Designing a minibinder for a bacterial AAA domain-containing protein

Target sequence: MAVGGKTVEEIRENKLEFQQGVLKMQIEQEADLDPKETVFLDRAIPDALAYYRFLGLQPDDLINDALTKVDYKKVFILERLPFIKDYARTENESEQLHIHSLIIEVYESLSLPVVHVPVLPPEERVQFILNNL

Starting binder sequence: RRLPLTPRPPPPAGDGRSVIVIVSDDPERSFAAFVEELRRAAGVVDARVEVVDGRRRIVLEDADGREYVFR

Computed backbone of the complex, before any changes:
Amino acid sequence: MAVGGKTVEEIRENKLEFQQGVLKMQIEQEADLDPKETVFLDRAIPDALAYYRFLGLQPDDLINDALTKVDYKKVFILERLPFIKDYARTENESEQLHIHSLIIEVYESLSLPVVHVPVLPPEERVQFILNNL
Amino acid sequence: RRLPLTPRPPPPAGDGRSVIVIVSDDPERSFAAFVEELRRAAGVVDARVEVVDGRRRIVLEDADGREYVFR
């Protein structure tokens, strides 16, 4: 007897469709970049593989093909500040740490020019990034 | 006196040499915070918001005329 609600497989398929839609938009956005401009991106195609993994989705031809075509000058991974003892980590914060670790794993697993940016005062952080472009 | 500038050749069309990805999960170090700190620190002489093909972007210009685009 079905009790009002989606099956596990239906929920997984809906998650995949959503992630594929987001990925297609990102592919289009990166294809529109002007090669004559220096462009800083807040989000990029490899992030999508991390979300696939976070959601338990198998990589498909869409993400695999996109990953063969990425070509970035640099990827800067900003190190986190240490956990502050004064408060308990929330469930949402734990999920953000998990997805962030997956994002790092994805970028490091690809042959991309990754630079880790240490925790620095703001002016020094900016200069570190500019010196490593 | 004035230092001569040697023009750099543009990168080949369609390569990703001009694209830089910033990965952060720390709210105090968000992408917006990096943009603001760059604006303050790097000798930026102009800062603007543009809409190109229906998409917003931030453009910072330094004293040498270099533009840095944030999307």
């Amino acid at each position: 007897m079905a009790v009002g609600g989606k099956t596990v497989e239906e929920i997984r398929e809906n998650k995949l469709e959503f992630q594929q839609g987001v990925l297609k938009m990102q592919i289009e956005q990166e294809a529109d970049l002007d090669p004559k401009e220096t462009v800083f991106l807040d989000r990029a195609i490899p992030d999508a593989l991390a979300y696939y993994r976070f959601l338990g989705l198998q990589p498909d031809d869409l993400i695999n093909d996109a990953l063969t075509k990425v070509d970035y000058k640099k990827v800067f991974i900003l190190e986190r500040l240490p956990f502050i003892k004064d408060y308990a980590r929330t469930e949402n914060e734990s999920e953000q740490l998990h997805i962030h670790s997956l994002i790092i794993e994805v970028y490091e697993s690809l042959s991309l020019p990754v630079v880790h940016v240490p925790v620095l005062p703001p002016e020094e952080r900016v200069q570190f990034i500019l010196n490593n472009l | 006196r004035r230092l001569p500038l040697t023009p750099r050749p543009p990168p080949p069309a369609g390569d990703g040499r001009s694209v830089i990805v910033i990965v952060s999960d720390d709210p105090e170090r968000s992408f917006a915070a990096f943009v603001e700190e760059l604006r303050r620190a790097a000798g930026v002489v102009d800062a603007r918001v543009e809409v190109v093909d229906g998409r917003r972007r931030i453009v910072l210009e330094d004293a040498d005329g270099r533009e840095y685009v944030f999307r």

The binder lays its first strand between target strands carrying Val39 to Leu41 and Lys74 to Leu78. Its fourth strand pairs with target Thr38 to Asp42, and its helix rests against target Phe40, Pro122, Val126 and Leu130. All structures and outcomes here are computed from models of the complex, not measured.

Trial 1. What happens with Ser18Ile in the first strand and Glu67Arg and Arg71Gln in the fourth?

Prediction: The design ranks higher. The pose shifts, and Ile18, unlike the small polar serine, settles against target Phe40, Phe76 and Leu133, a hydrophobic pocket previously held by binder Ile20. Arg67 forms a salt bridge with target Glu37, while Gln71 loses the arginine's packing but keeps its backbone hydrogen bonds. The swaps share the credit, and all carry forward in the best design so far.

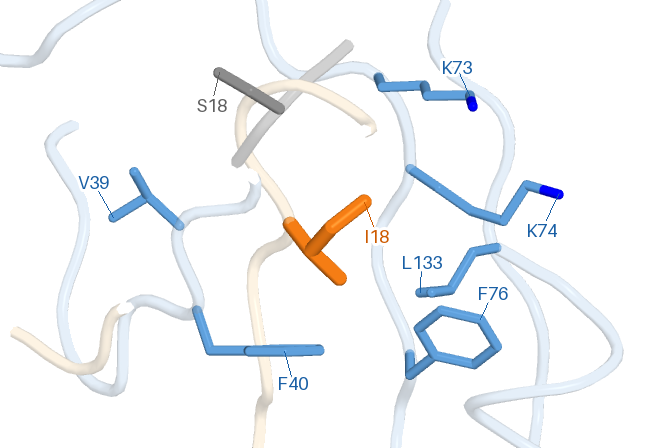
Ser18Ile near target Phe40, Phe76 and Leu133, with the old side chain gray, the new one orange and target residues blue. These views use one predicted model apiece and draw its polar contacts as dashes; the text follows the consensus of the predictions, so the two can differ.

Trial 2. What about Asp15Ala, in the loop before the first strand, with Ile18Thr?

Prediction: The modelled interface deteriorates. Alanine cannot keep Asp15's hydrogen bonds to target Thr38 or its salt bridge with Lys73. The pose shifts, and the more polar Thr18 leaves the pocket for target Thr38. Either loss could matter.

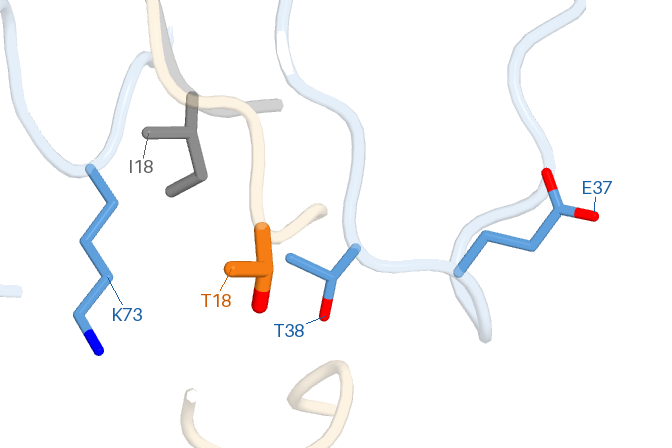
Ile18Thr with target Glu37, Thr38 and Lys73.

Trial 3. How do Ala13Lys in that loop and Val21Phe in the first strand fare?

Prediction: The design is predicted to bind worse. Position 13 only grazes the target either way. Val21 pairs its backbone with target Phe76 and Leu78 and nestles against Ile77 and Tyr107, whereas Phe21 makes only glancing contact in a shifted pose. The ring is probably too bulky here.

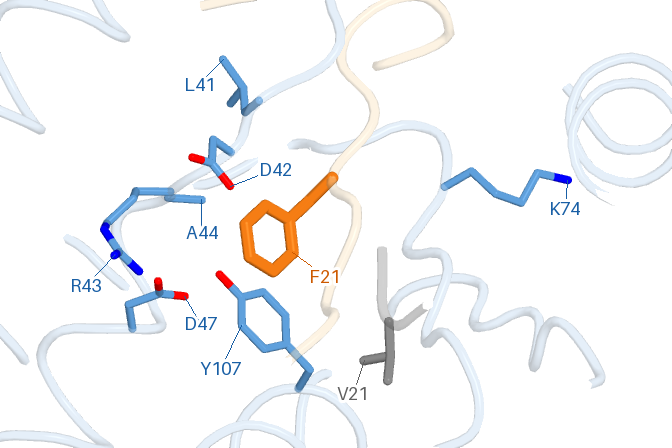
Val21Phe with target Leu41, Arg43 and Tyr107.

Trial 4. What follows from Phe31Ser in the helix and Ala42Gln just beyond it?

Prediction: The design ranks far lower. Phe31 covers target Phe40, Leu41 and Asp42, but serine makes no lasting contact, and the pose moves. Position 42 stays peripheral. Losing the aromatic cover is a plausible cause, though the glutamine may contribute.

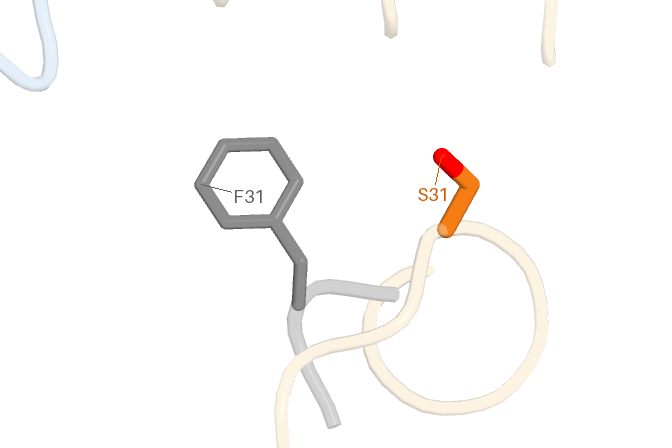
Phe31Ser, with no target residue near enough to be drawn.

Trial 5. Suppose we make Val23Met at the end of the first strand and Asp25Tyr in the next loop?

Prediction: The pair is predicted to destabilize the complex. Tyr25 gains a hydrogen bond to target Gln96, which the aspartate only brushes. Met23 still touches target Arg80 and His100 but loses the valine's contact with Ile104 and backbone pairing with Leu78. A compact, branched side chain may suit this strand better.

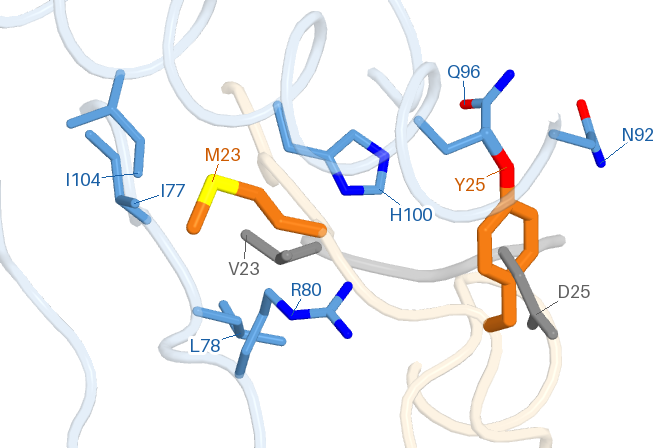
Val23Met and Asp25Tyr with target Leu78, Gln96, His100 and Ile104.

Trial 6. What of Asp15Gln, Glu37Met in the helix and Arg55Lys in the third strand?

Prediction: The design ranks lower. Neutral Gln15 gives up the bonds to target Thr38 and Lys73 and lies against Lys36. Met37 keeps target Pro122 but loses Val126, and Lys55 keeps target Gln29 but drops a salt bridge with Glu28. The lost charge pairs may explain the result.

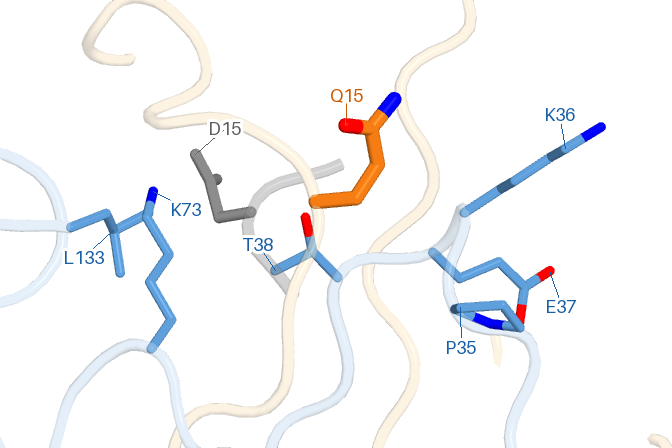
Asp15Gln with target Lys36, Thr38 and Lys73.

Trial 7. What does Gly16Ile, just before the first strand, do alongside Ala42Gln?

Prediction: The modelled interface deteriorates sharply. Gly16 pairs its backbone with target Glu37 and Val39. Ile16 keeps only the Val39 pairing and leans on target Thr38, which binder Asp15 lets go. Gln42 now touches target Leu130. The loop may need glycine's small size, but Ala42Gln again clouds the attribution.

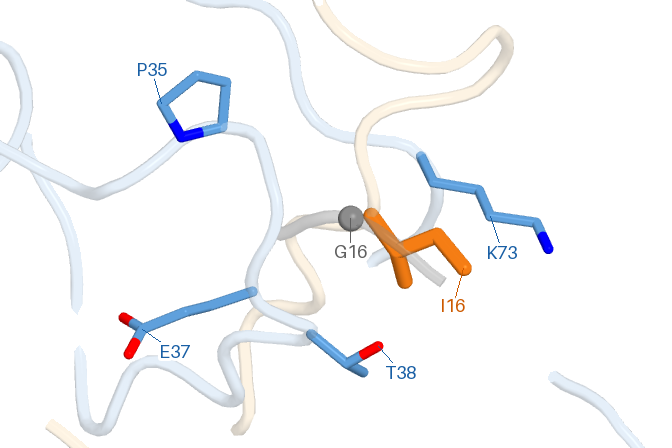
Gly16Ile with target Glu37, Thr38 and Lys73.

Trial 8. What if the fourth strand takes Arg67Glu and Phe70Tyr?

Prediction: The design ranks far lower, and its placement is too uncertain to read contacts from. Glutamate could repel target Glu37, the arginine's partner, and tyrosine adds a hydroxyl to the ring that met target Phe40. The starting binder has a defined pose with Glu67, so suspicion falls on tyrosine or the combination.

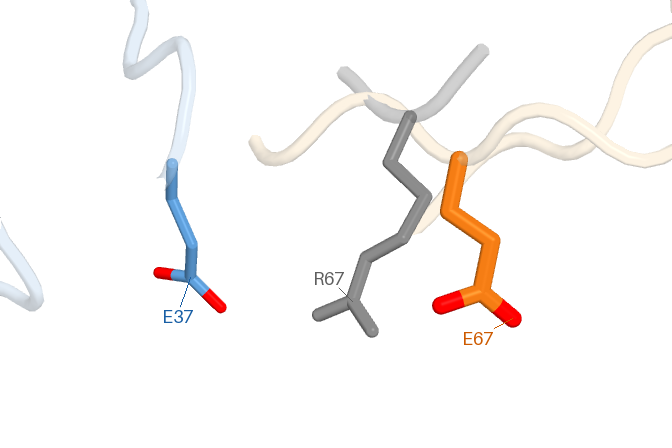
Arg67Glu with target Glu37.

Trial 9. How does the helix respond to Ser30Glu and Leu38Phe?

Prediction: The design is predicted to bind better. Where serine has no stable partner, Glu30 forms a salt bridge with target Arg80. Phe38 meets the same target residues as leucine, Phe40, Val126 and Leu130, and may fill that hydrophobic patch more fully. Both swaps join the best design so far.

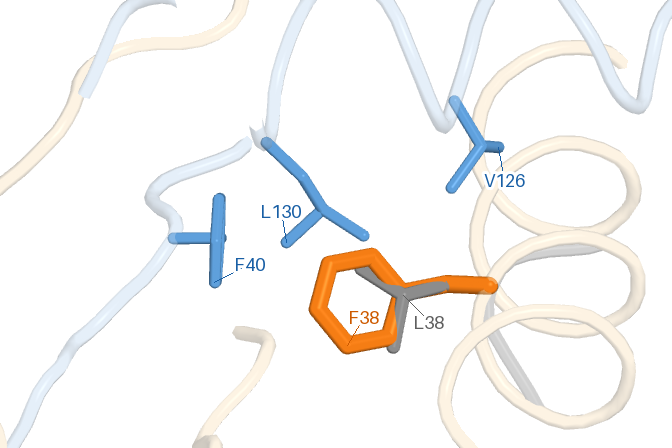
Leu38Phe with target Phe40, Val126 and Leu130.

Trial 10. What comes of Pro11Ala in the opening loop and Ala41Leu in the helix?

Prediction: The ranking is about the same. Position 11 stays clear of the target. Leu41 adds target Glu123 to the alanine's contact with Val126, but extra bulk at this edge brings no evident benefit, and neither swap is kept.

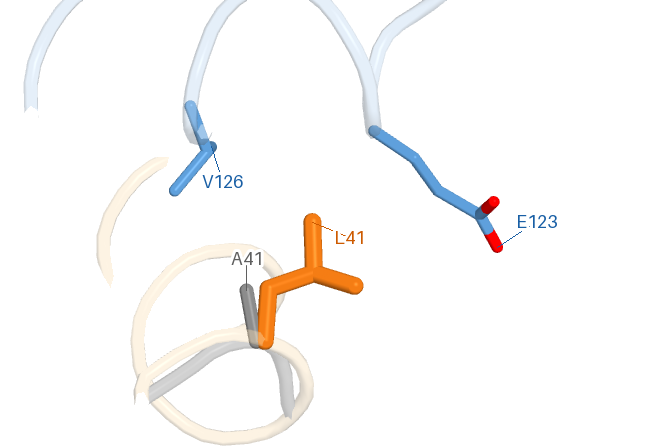
Ala41Leu with target Glu123 and Val126.

Trial 11. What about Thr6Val in the opening loop, Glu37Ala, and Arg66Tyr in the fourth strand?

Prediction: The modelled interface is no better or worse overall. Position 6 stays unengaged, while Tyr66 finds a hydrogen bond to target Thr38. Ala37 keeps target Pro122 and removes a negative charge beside Glu123, which now pairs with binder Arg40. However, binder Glu30 loses its salt bridge and Val23 its backbone pairing, perhaps cancelling the gains. The design is not kept.

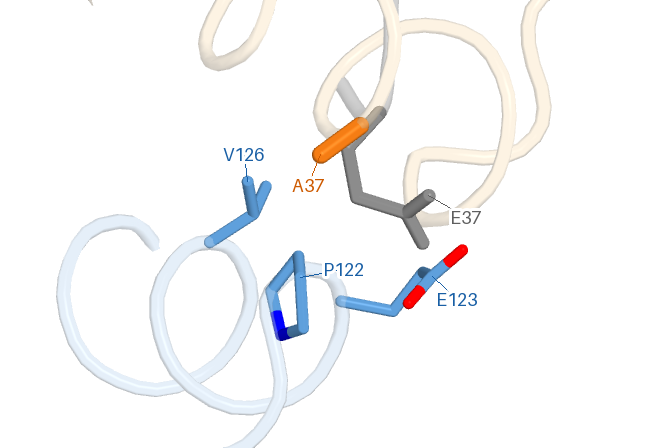
Glu37Ala with target Pro122, Glu123 and Val126.

Trial 12. And if Glu37Ala comes with Asp53Asn, in the loop before the third strand?

Prediction: These swaps are predicted to stabilize the complex. Ala37 again removes a clash of charges, and binder Arg40 again pairs with target Glu123. Asn53 replaces a like-charge encounter with target Asp32 by a hydrogen bond. Relief of repulsion is the likely explanation, and both swaps enter the best design so far.

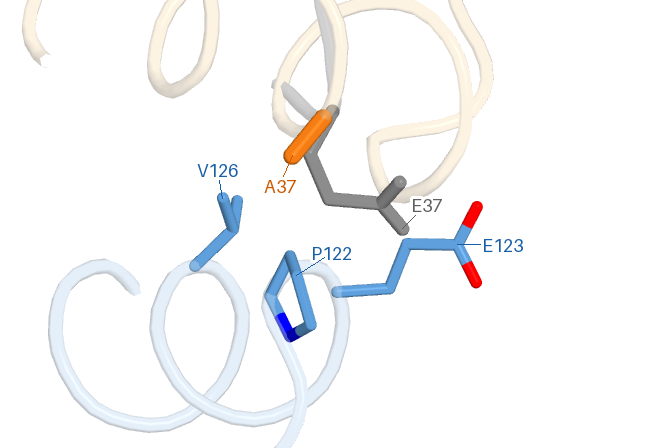
Glu37Ala beside target Pro122 and Glu123.

Trial 13. What happens with Ile20Glu in the first strand, plus Ala42Gln?

Prediction: The design ranks lower. Ile20 lies against target Phe40, Phe76 and Leu78. The strand slips, placing Glu20 in the pocket Ile18 held, where burying a charge is probably costly. Binder Asp15 also loses its salt bridge with target Lys73. Gln42 touches target Leu130, and its share remains unknown.

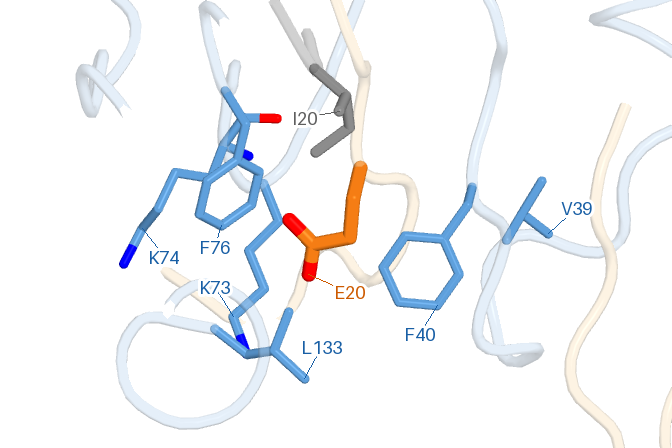
Ile20Glu with target Phe40, Lys73, Phe76 and Leu133.

Trial 14. How do the loop swaps Ala13Glu and Ala42Met fare?

Prediction: Predicted binding is essentially unchanged. Glu13, like alanine, only skims target Lys36. Met42 reaches target Leu130 more fully than alanine, so length alone seems tolerable here. Neither swap is kept.

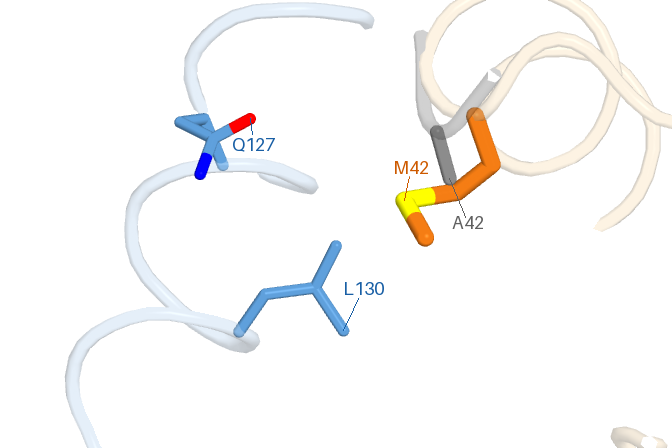
Ala42Met with target Gln127 and Leu130.

Trial 15. What if the first strand takes both Ile18Asp and Ile20Val?

Prediction: The design ranks about level. The strand slides, so Val20 takes over Ile18's pocket at target Phe40, Phe76 and Leu133. Asp18 moves out to bond with target Thr38 and Lys73, much as binder Asp15 did. Different residues fill the same roles, which probably explains the tie. The best design so far stands.

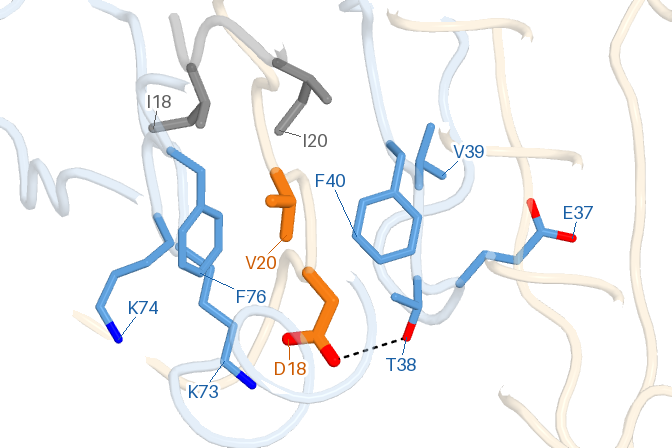
Ile20Val and Ile18Asp with target Thr38, Phe40, Lys73 and Phe76.

Trial 16. What do Arg55Trp and Phe70Gln do?

Prediction: The design is predicted to bind much worse. Trp55 keeps target Gln29 and adds Met25, but forfeits the arginine's salt bridge with Asp32. Polar Gln70 hardly reaches target Phe40. Both replacements of Phe70 accompany large declines, suggesting that its nonpolar ring matters, though neither is tested alone.

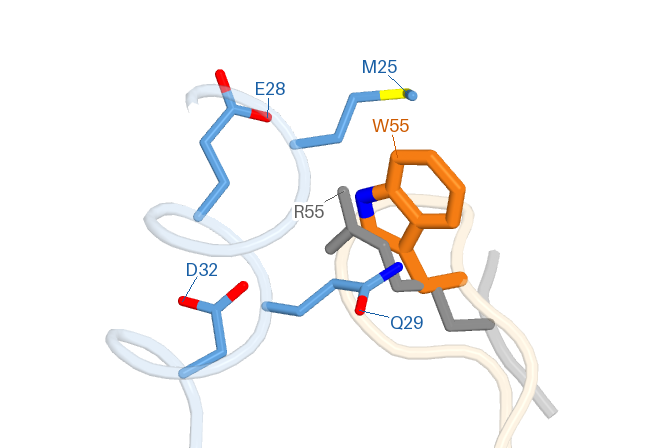
Arg55Trp with target Met25, Gln29 and Asp32.

Trial 17. What is the effect of Glu30Ala with Ala42Thr?

Prediction: The ranking hardly moves. Ala30 loses the salt bridge with target Arg80, but binder Asp25 takes it up, possibly compensating. Thr42, like alanine, only grazes target Leu130. Neither swap is kept.

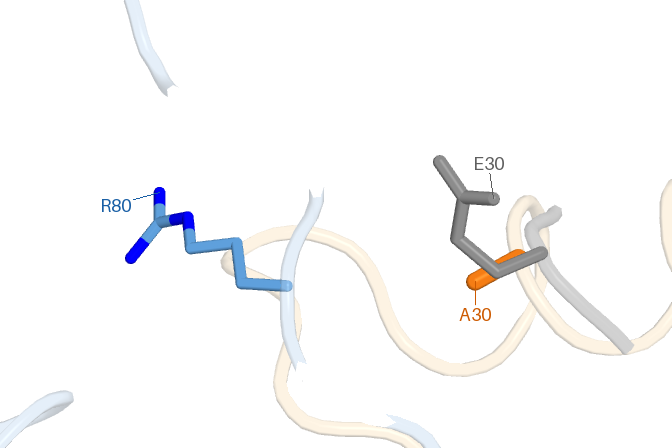
Glu30Ala with target Arg80.

The best design overall comes from trial 12 and carries Ser18Ile, Ser30Glu, Glu37Ala, Leu38Phe, Asp53Asn, Glu67Arg and Arg71Gln. It ranks far above the start, and its interface is modelled with confidence.

Final binder sequence: RRLPLTPRPPPPAGDGRIVIVIVSDDPEREFAAFVEAFRRAAGVVDARVEVVNGRRRIVLEDADGRRYVFQ

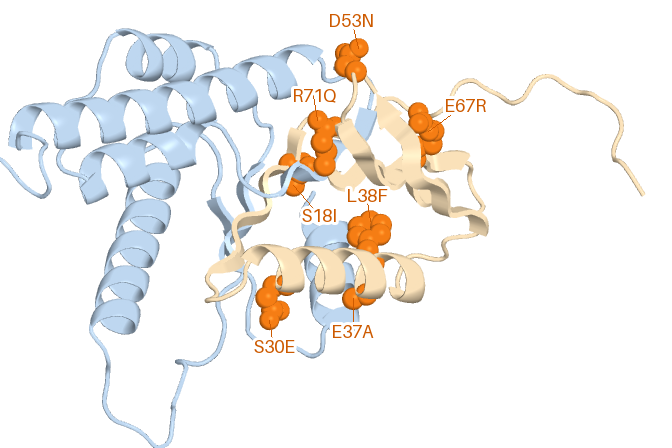
The whole final complex, with the target pale blue, the binder pale orange and side chains that differ from the start as orange spheres.

What does this target want from a binder? The predictions favor a strand of branched hydrophobic residues, binder Ile18 to Val23, paired by backbone hydrogen bonds with the target's strands. The strand can slide, apparently provided something nonpolar fills the pocket at target Phe40, Phe76 and Leu133. They also favor glycine at binder position 16 and phenylalanines at 31, 38 and 70, around target Phe40.

At the rim, the predictions favor complementary charges: an acid such as binder Asp15 for target Lys73, Glu30 or Asp25 for target Arg80, and binder arginines 40, 55 and 67 for target Glu123, Asp32 and Glu37 respectively. Binder positions 37 and 53 appear better left uncharged beside the target's acids.

They disfavor designs with bulk at binder positions 16, 21 or 23, charge in the pocket, or polar replacements at 31 and 70. Glutamine at 42 appears only in lower-ranked designs. Because the swaps come in groups, each preference for a single position remains an inference.